# Editing a minibinder against a bacterial kinase association-domain protein

The target is a bacterial protein containing a calcium/calmodulin-dependent protein kinase II association domain.

Target sequence: MKLIASALLSGCAIVAGCTSPAGAPQGAPTACKSSNEQEIAALFERWNQALQTGDPHQVVANYAERSILLPTVSNKPRLTPAEKEDYFQHFMEQRPAGRIDLRFIELGCNAAVDAGLYTFTYAKTGDVVHARYTFTYRWDGSRWLITSHHSSAMPEQ

Starting binder: QEQQASSSIRRIFRRLMREEFPGFNTDSPRFDRLFRAYIRYLQDHGGYLGPKIFDEFLEWLARQ

Here is the predicted structure of the unmutated complex.
């Protein structure tokens, strides 16, 4: 028997049949949503377009109910939707627009990581901020939602 | 000197300081002290950037 469950347990079948050591084919009997890197890359544009609305509720709608925002400069993690809305209400005051400079995507079962470098241009001031990012995503059955968002400043030269 | 702040944030702060105080020497040790105070302020007060929070920083600084 090659399944982990057959090596460990009595006759009580607790394991759904797709716990094999090799990853199941995409779209097989696993619960995994089929996805690709372009689909995940588009989620940044969704988030960035939400910024352009000026409405923090639209930005936070991209985040899972249970999620964490780690802003570039603030010492305070934002855990609740209200905490994230408060952050984005202020962040959006200068009309930031983001651009990806480097993107690395890793796909998992109903999960994805998009990490890299991005640049924000603030339309009201012309200021430019270079930063590093990680977005993690989970598929909730109907859409991809951000589960964590970490942003950090570029090191000073 | 603490090198924790992004060069992007230092450039923004320098620009804001020059606009508010045109004669201020942004190559001085006083500028460096003010920048470190600004970074601490941002860290404790939301971490936003721009003229509004800069004005709030100046008001806060005046009360210290």
């Amino acid at each position: 028997m090659k399944l982990i469950a057959s090596a460990l347990l009595s006759g009580c079948a607790i394991v759904a049949g797709c716990t094999s050591p090799a990853g199941a084919p995409q779209g097989a009997p696993t619960a995994c949503k089929s996805s690709n890197e372009q689909e995940i890359a588009a989620l940044f544009e969704r988030w960035n377009q939400a910024l352009q609305t000026g409405d923090p509720h639209q930005v936070v709608a991209n985040y899972a109910e249970r999620s964490i925002l780690l802003p570039t400069v603030s010492n305070k993690p934002r855990l609740t939707p209200a905490e994230k809305e408060d952050y984005f209400q202020h962040f959006m005051e200068q009309r930031p627009a983001g651009r990806i400079d480097l993107r690395f995507i890793e796909l998992g079962c109903n999960a994805a990581v998009d990490a890299g470098l991005y640049t924000f241009t603030y339309a009201k001031t012309g200021d430019v901020v270079h930063a590093r990012y990680t977005f993690t995503y989970r598929w909730d059955g109907s859409r991809w939602l951000i589960t964590s968002h970490h942003s950090s400043a570029m090191p000073e030269q | 000197q603490e090198q924790q702040a992004s060069s992007s944030i230092r450039r923004i702060f320098r620009r804001l300081m020059r606009e508010e105080f045109p004669g201020f020497n942004t190559d001085s040790p006083r500028f460096d002290r003010l920048f470190r105070a600004y970074i601490r302020y941002l860290q404790d007060h939301g971490g936003y950037l721009g003229p509004k929070i800069f004005d709030e920083f100046l008001e806060w600084l005046a009360r210290q």

None of these binders has been made or assayed; all structures and binding effects are predictions.

## Mutant 1

How do the binder edits p.Ile12Val and p.Arg15Val change affinity for the target?

Prediction: They probably lower it. Both shorten first-helix side chains, and one removes a positive charge. Neither version docks reliably, so contacts cannot explain the drop. The starting binder remains the parent, the best design so far.

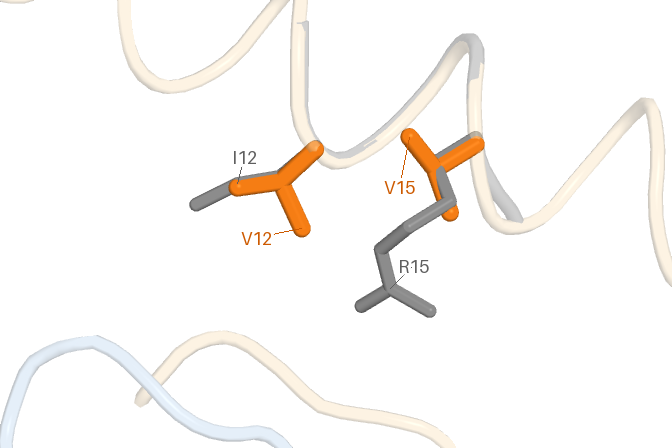
Close-up of p.Ile12Val and p.Arg15Val, old binder overlaid on the new pose, with old side chains gray, new ones orange, and no target residue (otherwise blue) near enough to draw. Throughout, dashed lines are the polar contacts of just the one model drawn; only those that persist from model to model count as bonds in the text.

## Mutant 2

Do p.Ile9Leu and p.Tyr48His make the binder stickier?

Prediction: Yes, stickier. A credible pose now emerges. Leu9, in the first helix, rests against target Val73, while the loop residue His48 meets target Tyr87, His90 and Phe91. A compact ring may suit this aromatic patch, though either edit could be responsible. This mutant becomes the parent.

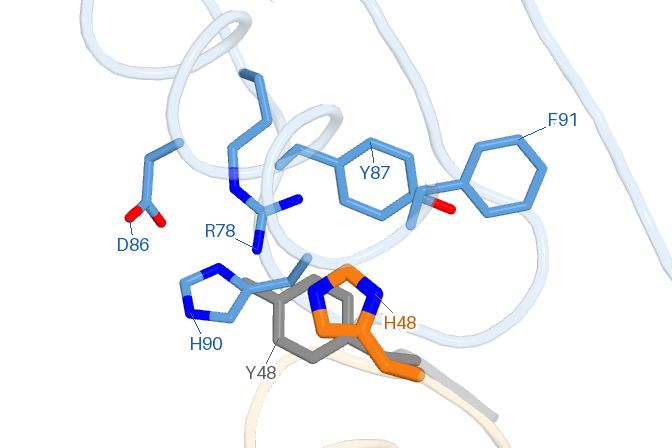
p.Tyr48His with target Tyr87, His90 and Phe91.

## Mutant 3

Do p.Ser7His and p.Gly50Leu make the association less stable?

Prediction: Yes, much less stable. In the parent's loops, Ser7 lies against target Glu156 and Gly50 grazes target Gln94. The mutant has no dependable pose, perhaps because bulkier residues crowd these spots or restrict the backbone. The parent stays.

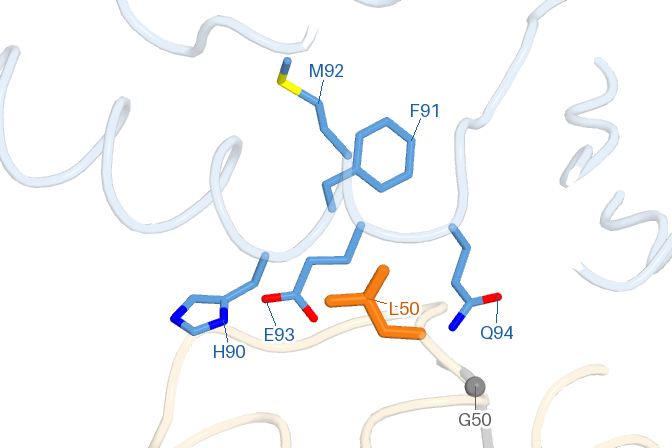
p.Gly50Leu with target His90, Glu93 and Gln94.

## Mutant 4

In which direction do p.Leu49Lys and p.Pro51Ile shift affinity?

Prediction: Sharply downward. The parent's loop residue Leu49 leans on target Tyr122, and Pro51, in the third helix, brushes target Gln94. Docking becomes uncertain. Adding charge at a hydrophobic contact or removing proline's rigidity could be the cause. Neither edit is kept.

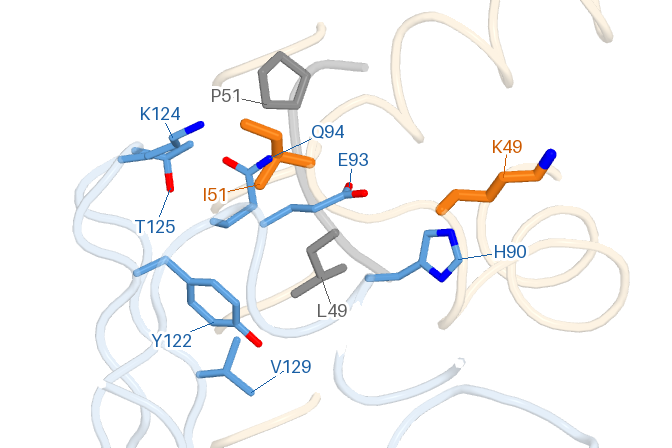
p.Leu49Lys and p.Pro51Ile, overlaid on the parent's pose, with target Gln94 and Tyr122.

## Mutant 5

Would one expect p.Arg15Phe with p.Gln43Ala to bind less well than the parent?

Prediction: Yes, far weaker binding is anticipated. Arg15 forms a salt bridge with target Asp127, which phenylalanine cannot do. Gln43, in the second helix, contacts target Val73 and Asn75, with a backbone-to-backbone hydrogen bond to the latter. Either edit may explain why no clear pose remains, and both are dropped.

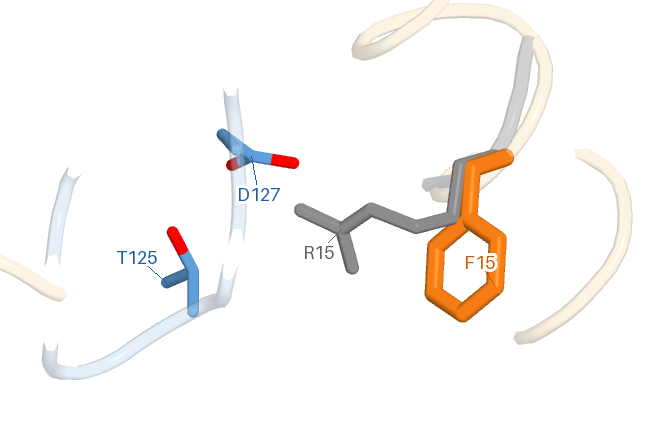
p.Arg15Phe, overlaid on the parent's pose, with target Thr125 and Asp127.

## Mutant 6

How do p.Phe35His and p.Gln43His change affinity?

Prediction: They probably lower it greatly, and the pose becomes unreliable. Phe35, in the second helix, only skims target Glu156, so it may matter more to the binder's own fold. A ring at position 43 may also fit poorly against target Val73 and Asn75. The parent stands.

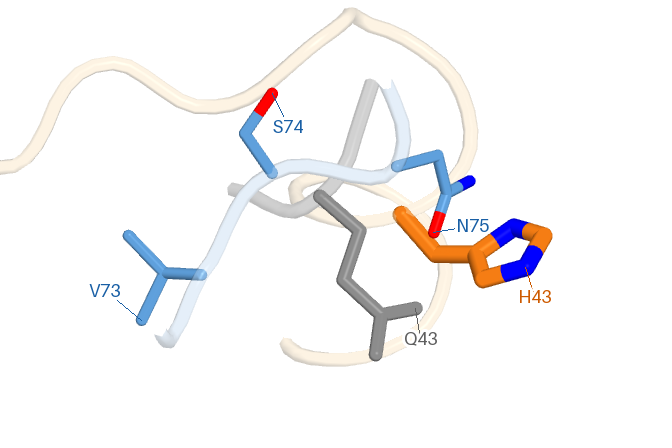
p.Gln43His with target Val73, Ser74 and Asn75.

## Mutant 7

Do p.Ser6Tyr and p.His48Phe make the binder stickier?

Prediction: No, less sticky. The parent's loop residue Ser6 lightly touches target His130, Ala153, Met154 and Glu156, where tyrosine may lack room. Phenylalanine, like the original Tyr48, may suit the target's aromatic patch less well than histidine. No convincing pose survives, and the edits are discarded.

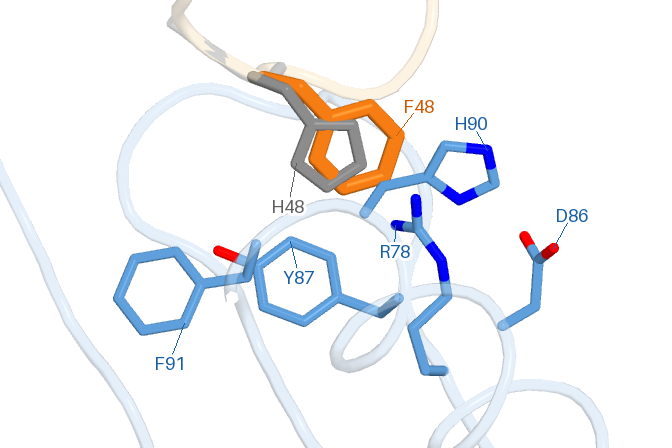
p.His48Phe with target Tyr87, His90 and Phe91.

## Mutant 8

Do p.Gln4Tyr, p.Leu16Tyr and p.Leu49Ile make the association less stable?

Prediction: No, it becomes more stable. First-helix Leu16 has no lasting target contact, whereas Tyr16 hydrogen-bonds to target Asp127. Ile49 preserves the packing against target Tyr122, and Pro51 now reaches target Thr125. In the N-terminal loop, position 4 trades light contact with target Pro155 and Glu156 for Gln157. The new hydrogen bond plausibly helps, but no edit is isolated. All three enter the parent.

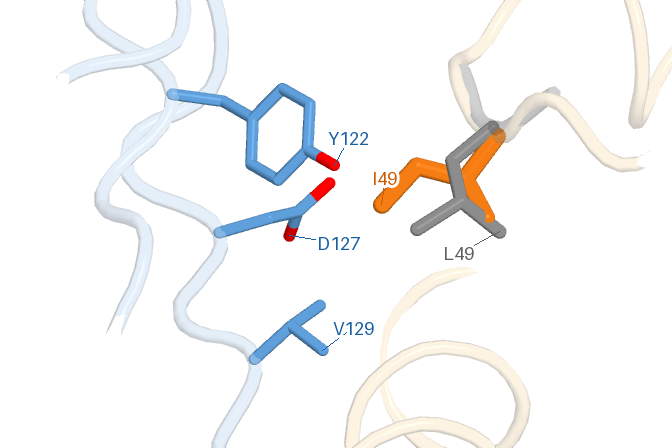
p.Leu49Ile with target Tyr122, Asp127 and Val129.

## Mutant 9

In which direction do p.Gln43Tyr, p.His48Tyr and p.Pro51Thr shift affinity?

Prediction: Steeply downward. Three contacts change together: Gln43 against target Val73 and Asn75, His48 against the aromatic patch, and Pro51 against target Thr125. The mutant lacks a trustworthy pose, consistent with a preference for His48 but not proof of it. The parent is retained.

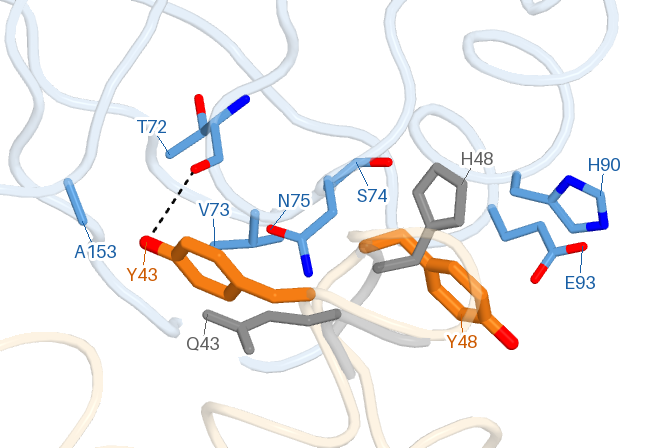
p.Gln43Tyr and p.His48Tyr with target Val73, Asn75 and His90.

## Mutant 10

Would one expect p.Ser7Pro with p.Glu59Ala to bind less well than the parent?

Prediction: Yes, weaker binding is anticipated. Pro7 lies along target Pro155, Glu156 and Gln157 but loses serine's hydrogen bond to Glu156. Third-helix position 59 makes no steady target contact either way. These contacts do not settle which edit costs more, and neither is adopted here.

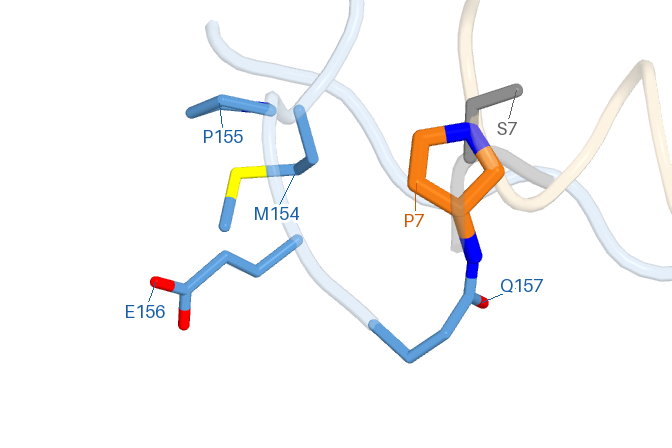
p.Ser7Pro with target Pro155, Glu156 and Gln157.

## Mutant 11

How do p.Arg10Lys and p.Ile53Glu change affinity?

Prediction: They probably leave it about unchanged. First-helix Arg10 forms a salt bridge with target Glu156, which Lys10 only grazes. In the third helix, Ile53 has no lasting target contact; Glu53 brings a like charge near target Glu93, but binder Lys52 gains a salt bridge to that residue. Gains and losses may cancel. The parent stays.

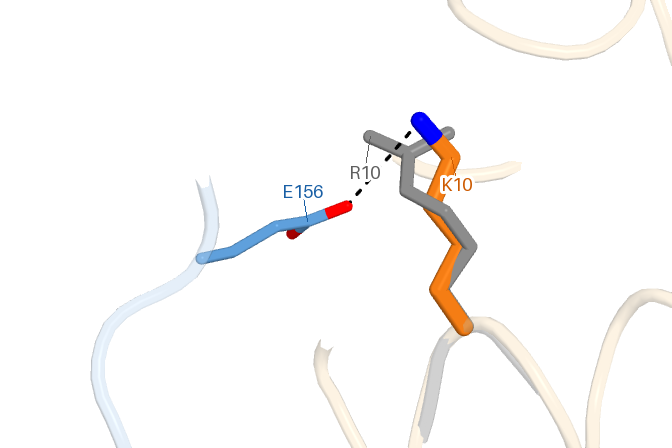
p.Arg10Lys with target Glu156.

## Mutant 12

Do p.Ala5Ser and p.Leu42Ile make the binder stickier?

Prediction: No, far less sticky. The loop residue Ala5 rests on target Gln157, with a hydrogen bond between their backbones, and second-helix Leu42 contacts target Val73. Both edits are conservative, yet docking becomes doubtful. Isoleucine's branch near the backbone may disturb the helix or its fit. Both are dropped.

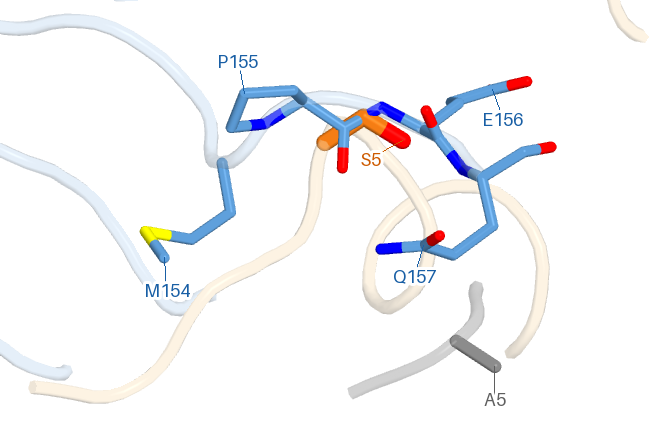
p.Ala5Ser, overlaid on the parent's pose, with target Glu156 and Gln157.

## Mutant 13

Do p.Arg11Leu and p.Phe35Leu make the association less stable?

Prediction: Yes, far less stable, with no reliable pose. First-helix Arg11 merely brushes target His130, as Phe35 does target Glu156, so contacts explain little. A second setback involving Phe35 hints at a structural role. The parent stands.

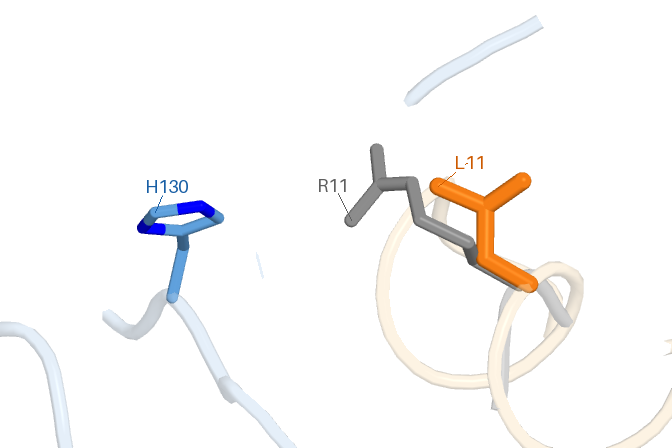
p.Arg11Leu with target His130.

## Mutant 14

In which direction do p.Ala5Lys and p.Gln43Ser shift affinity?

Prediction: Downward. Ser43 hydrogen-bonds to the backbones of target Val73 and Asn75, replacing glutamine's packing there. Lys5 loses alanine's hold on target Gln157, and the salt bridge from Arg10 to target Glu156 disappears. The losses apparently outweigh the new bonds, and neither edit is kept.

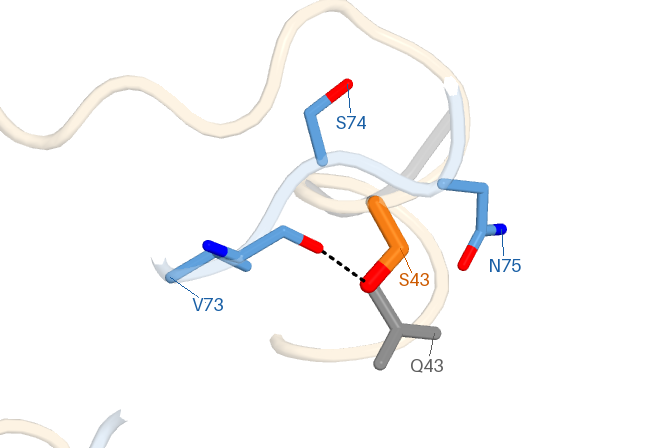
p.Gln43Ser with target Val73, Ser74 and Asn75.

## Mutant 15

Would one expect p.Tyr4Leu with p.Arg15Gln to bind less well than the parent?

Prediction: Yes, much weaker binding is anticipated. Tyr4 only skims target Gln157, whereas Arg15 pairs with target Asp127 and hydrogen-bonds to the Thr125 backbone. Losing arginine's charge and reach is the likelier, though unproven, reason that no clear pose remains. The parent is unchanged.

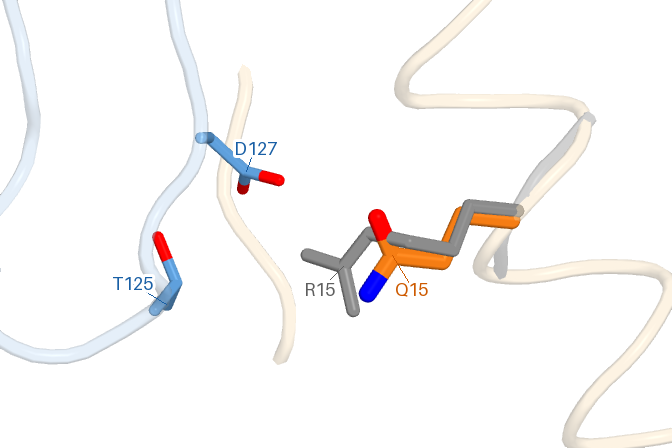
p.Arg15Gln, overlaid on the parent's pose, with target Thr125 and Asp127.

## Mutant 16

How do p.Ser8Ala and p.Gln43Arg change affinity?

Prediction: They probably lower it sharply, leaving the pose uncertain. The loop residue Ser8 contacts target Val129 and hydrogen-bonds to the His130 backbone. Alanine lacks its hydroxyl, while a long, charged Arg43 may sit badly beside target Val73 and Asn75. Both edits are discarded.

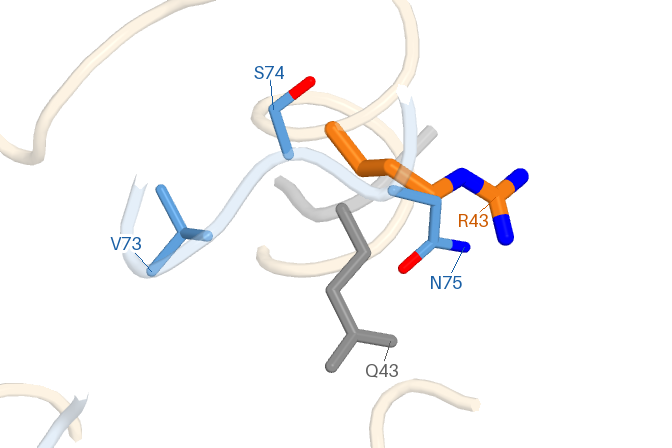
p.Gln43Arg with target Val73, Ser74 and Asn75.

## Mutant 17

Do p.Ser7Pro and p.Ile53Glu make the binder stickier?

Prediction: Yes, stickier. Pro7 stays against target Glu156 without serine's hydrogen bond. Arg10 loses its salt bridge, but Leu9 gains a backbone hydrogen bond to Glu156 and Tyr4 settles on target Leu117. Glu53 again approaches target Glu93, which pairs with binder Lys52. Neither edit brought a gain in its earlier pairing, so context seems to matter. This mutant becomes the parent.

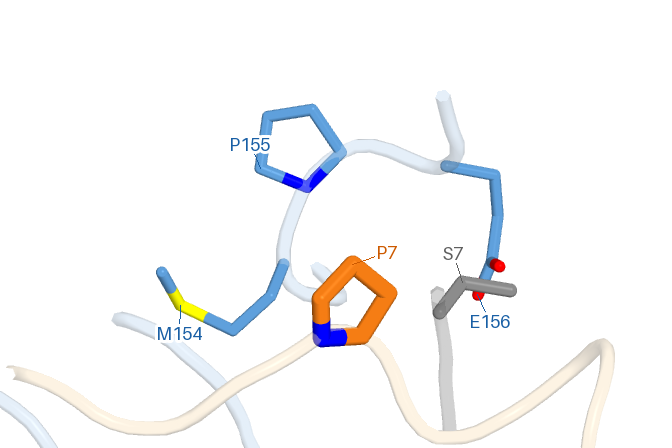
p.Ser7Pro with target Met154, Pro155 and Glu156.

## Mutant 18

Do p.Gln3Glu and p.Arg10Lys make the association less stable?

Prediction: No, it becomes more stable. The loop residue Gln3 has no steady target contact, but Glu3 makes a backbone hydrogen bond with target His130. Lys10 retains arginine's backbone bond to target Glu156, and with the salt bridge already gone, the swap may cost little. Ser8 and Leu9 gain packing against target His130 and Val129, respectively. Both edits are kept, and they share the credit.

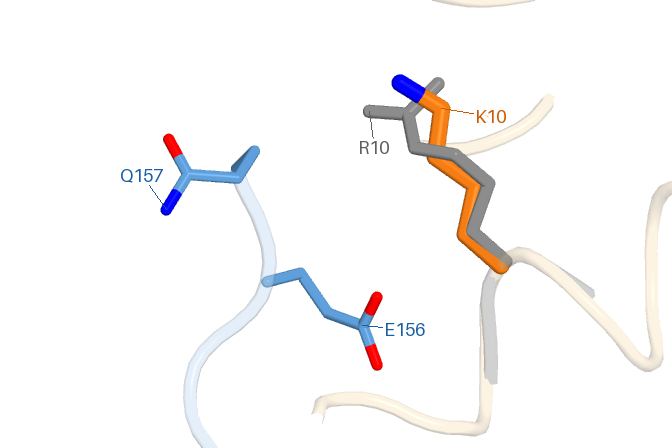
p.Arg10Lys with target Glu156 and Gln157.

## What the target wants

Mutant 18 is the best design, with a confidently modelled interface and far better predicted binding than the start.

Final binder: QEEYASPSLKRIFRRYMREEFPGFNTDSPRFDRLFRAYIRYLQDHGGHIGPKEFDEFLEWLARQ

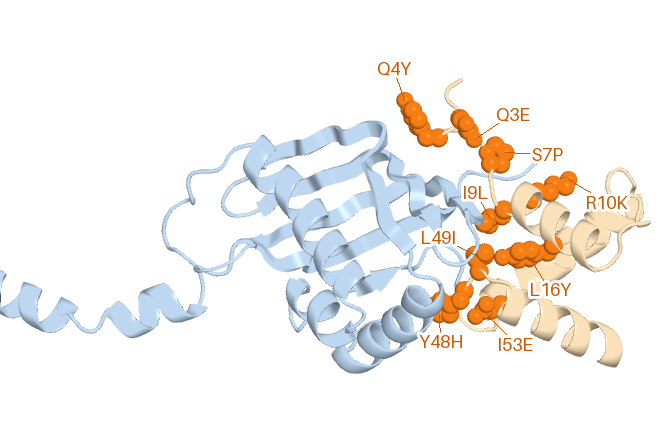
The final complex, target pale blue and binder pale orange, with side chains that differ from the start as orange spheres.

Because every mutant combines edits, these preferences are inferences. The predictions favor an N-terminal segment lying close along the target. Binder Glu3 and a small, polar Ser8 hydrogen-bond to target His130, and aromatic Tyr4 covers Asp101 and Leu117. Hydrophobic Leu9 meets Val129 and Ala153, while Pro7, Leu9, Lys10 and Phe35 gather around Glu156.

At target Asp127, they favor a positive charge from binder Arg15 and a hydrogen-bond donor from Tyr16, with Ile12 packed alongside. Further along the binder, they favor Leu42 and neutral, polar Gln43 against target Val73, histidine at 48 against the aromatic patch, a hydrophobic residue at 49 against Tyr122, and Pro51 beside Thr125. Binder Glu53 is tolerated near target Glu93 despite their like charges.

The predictions disfavor mutants that neutralize Arg15, replace Phe35 or Gln43, enlarge His48, put a charge at 49, remove Pro51, or add bulk at 6 or 50.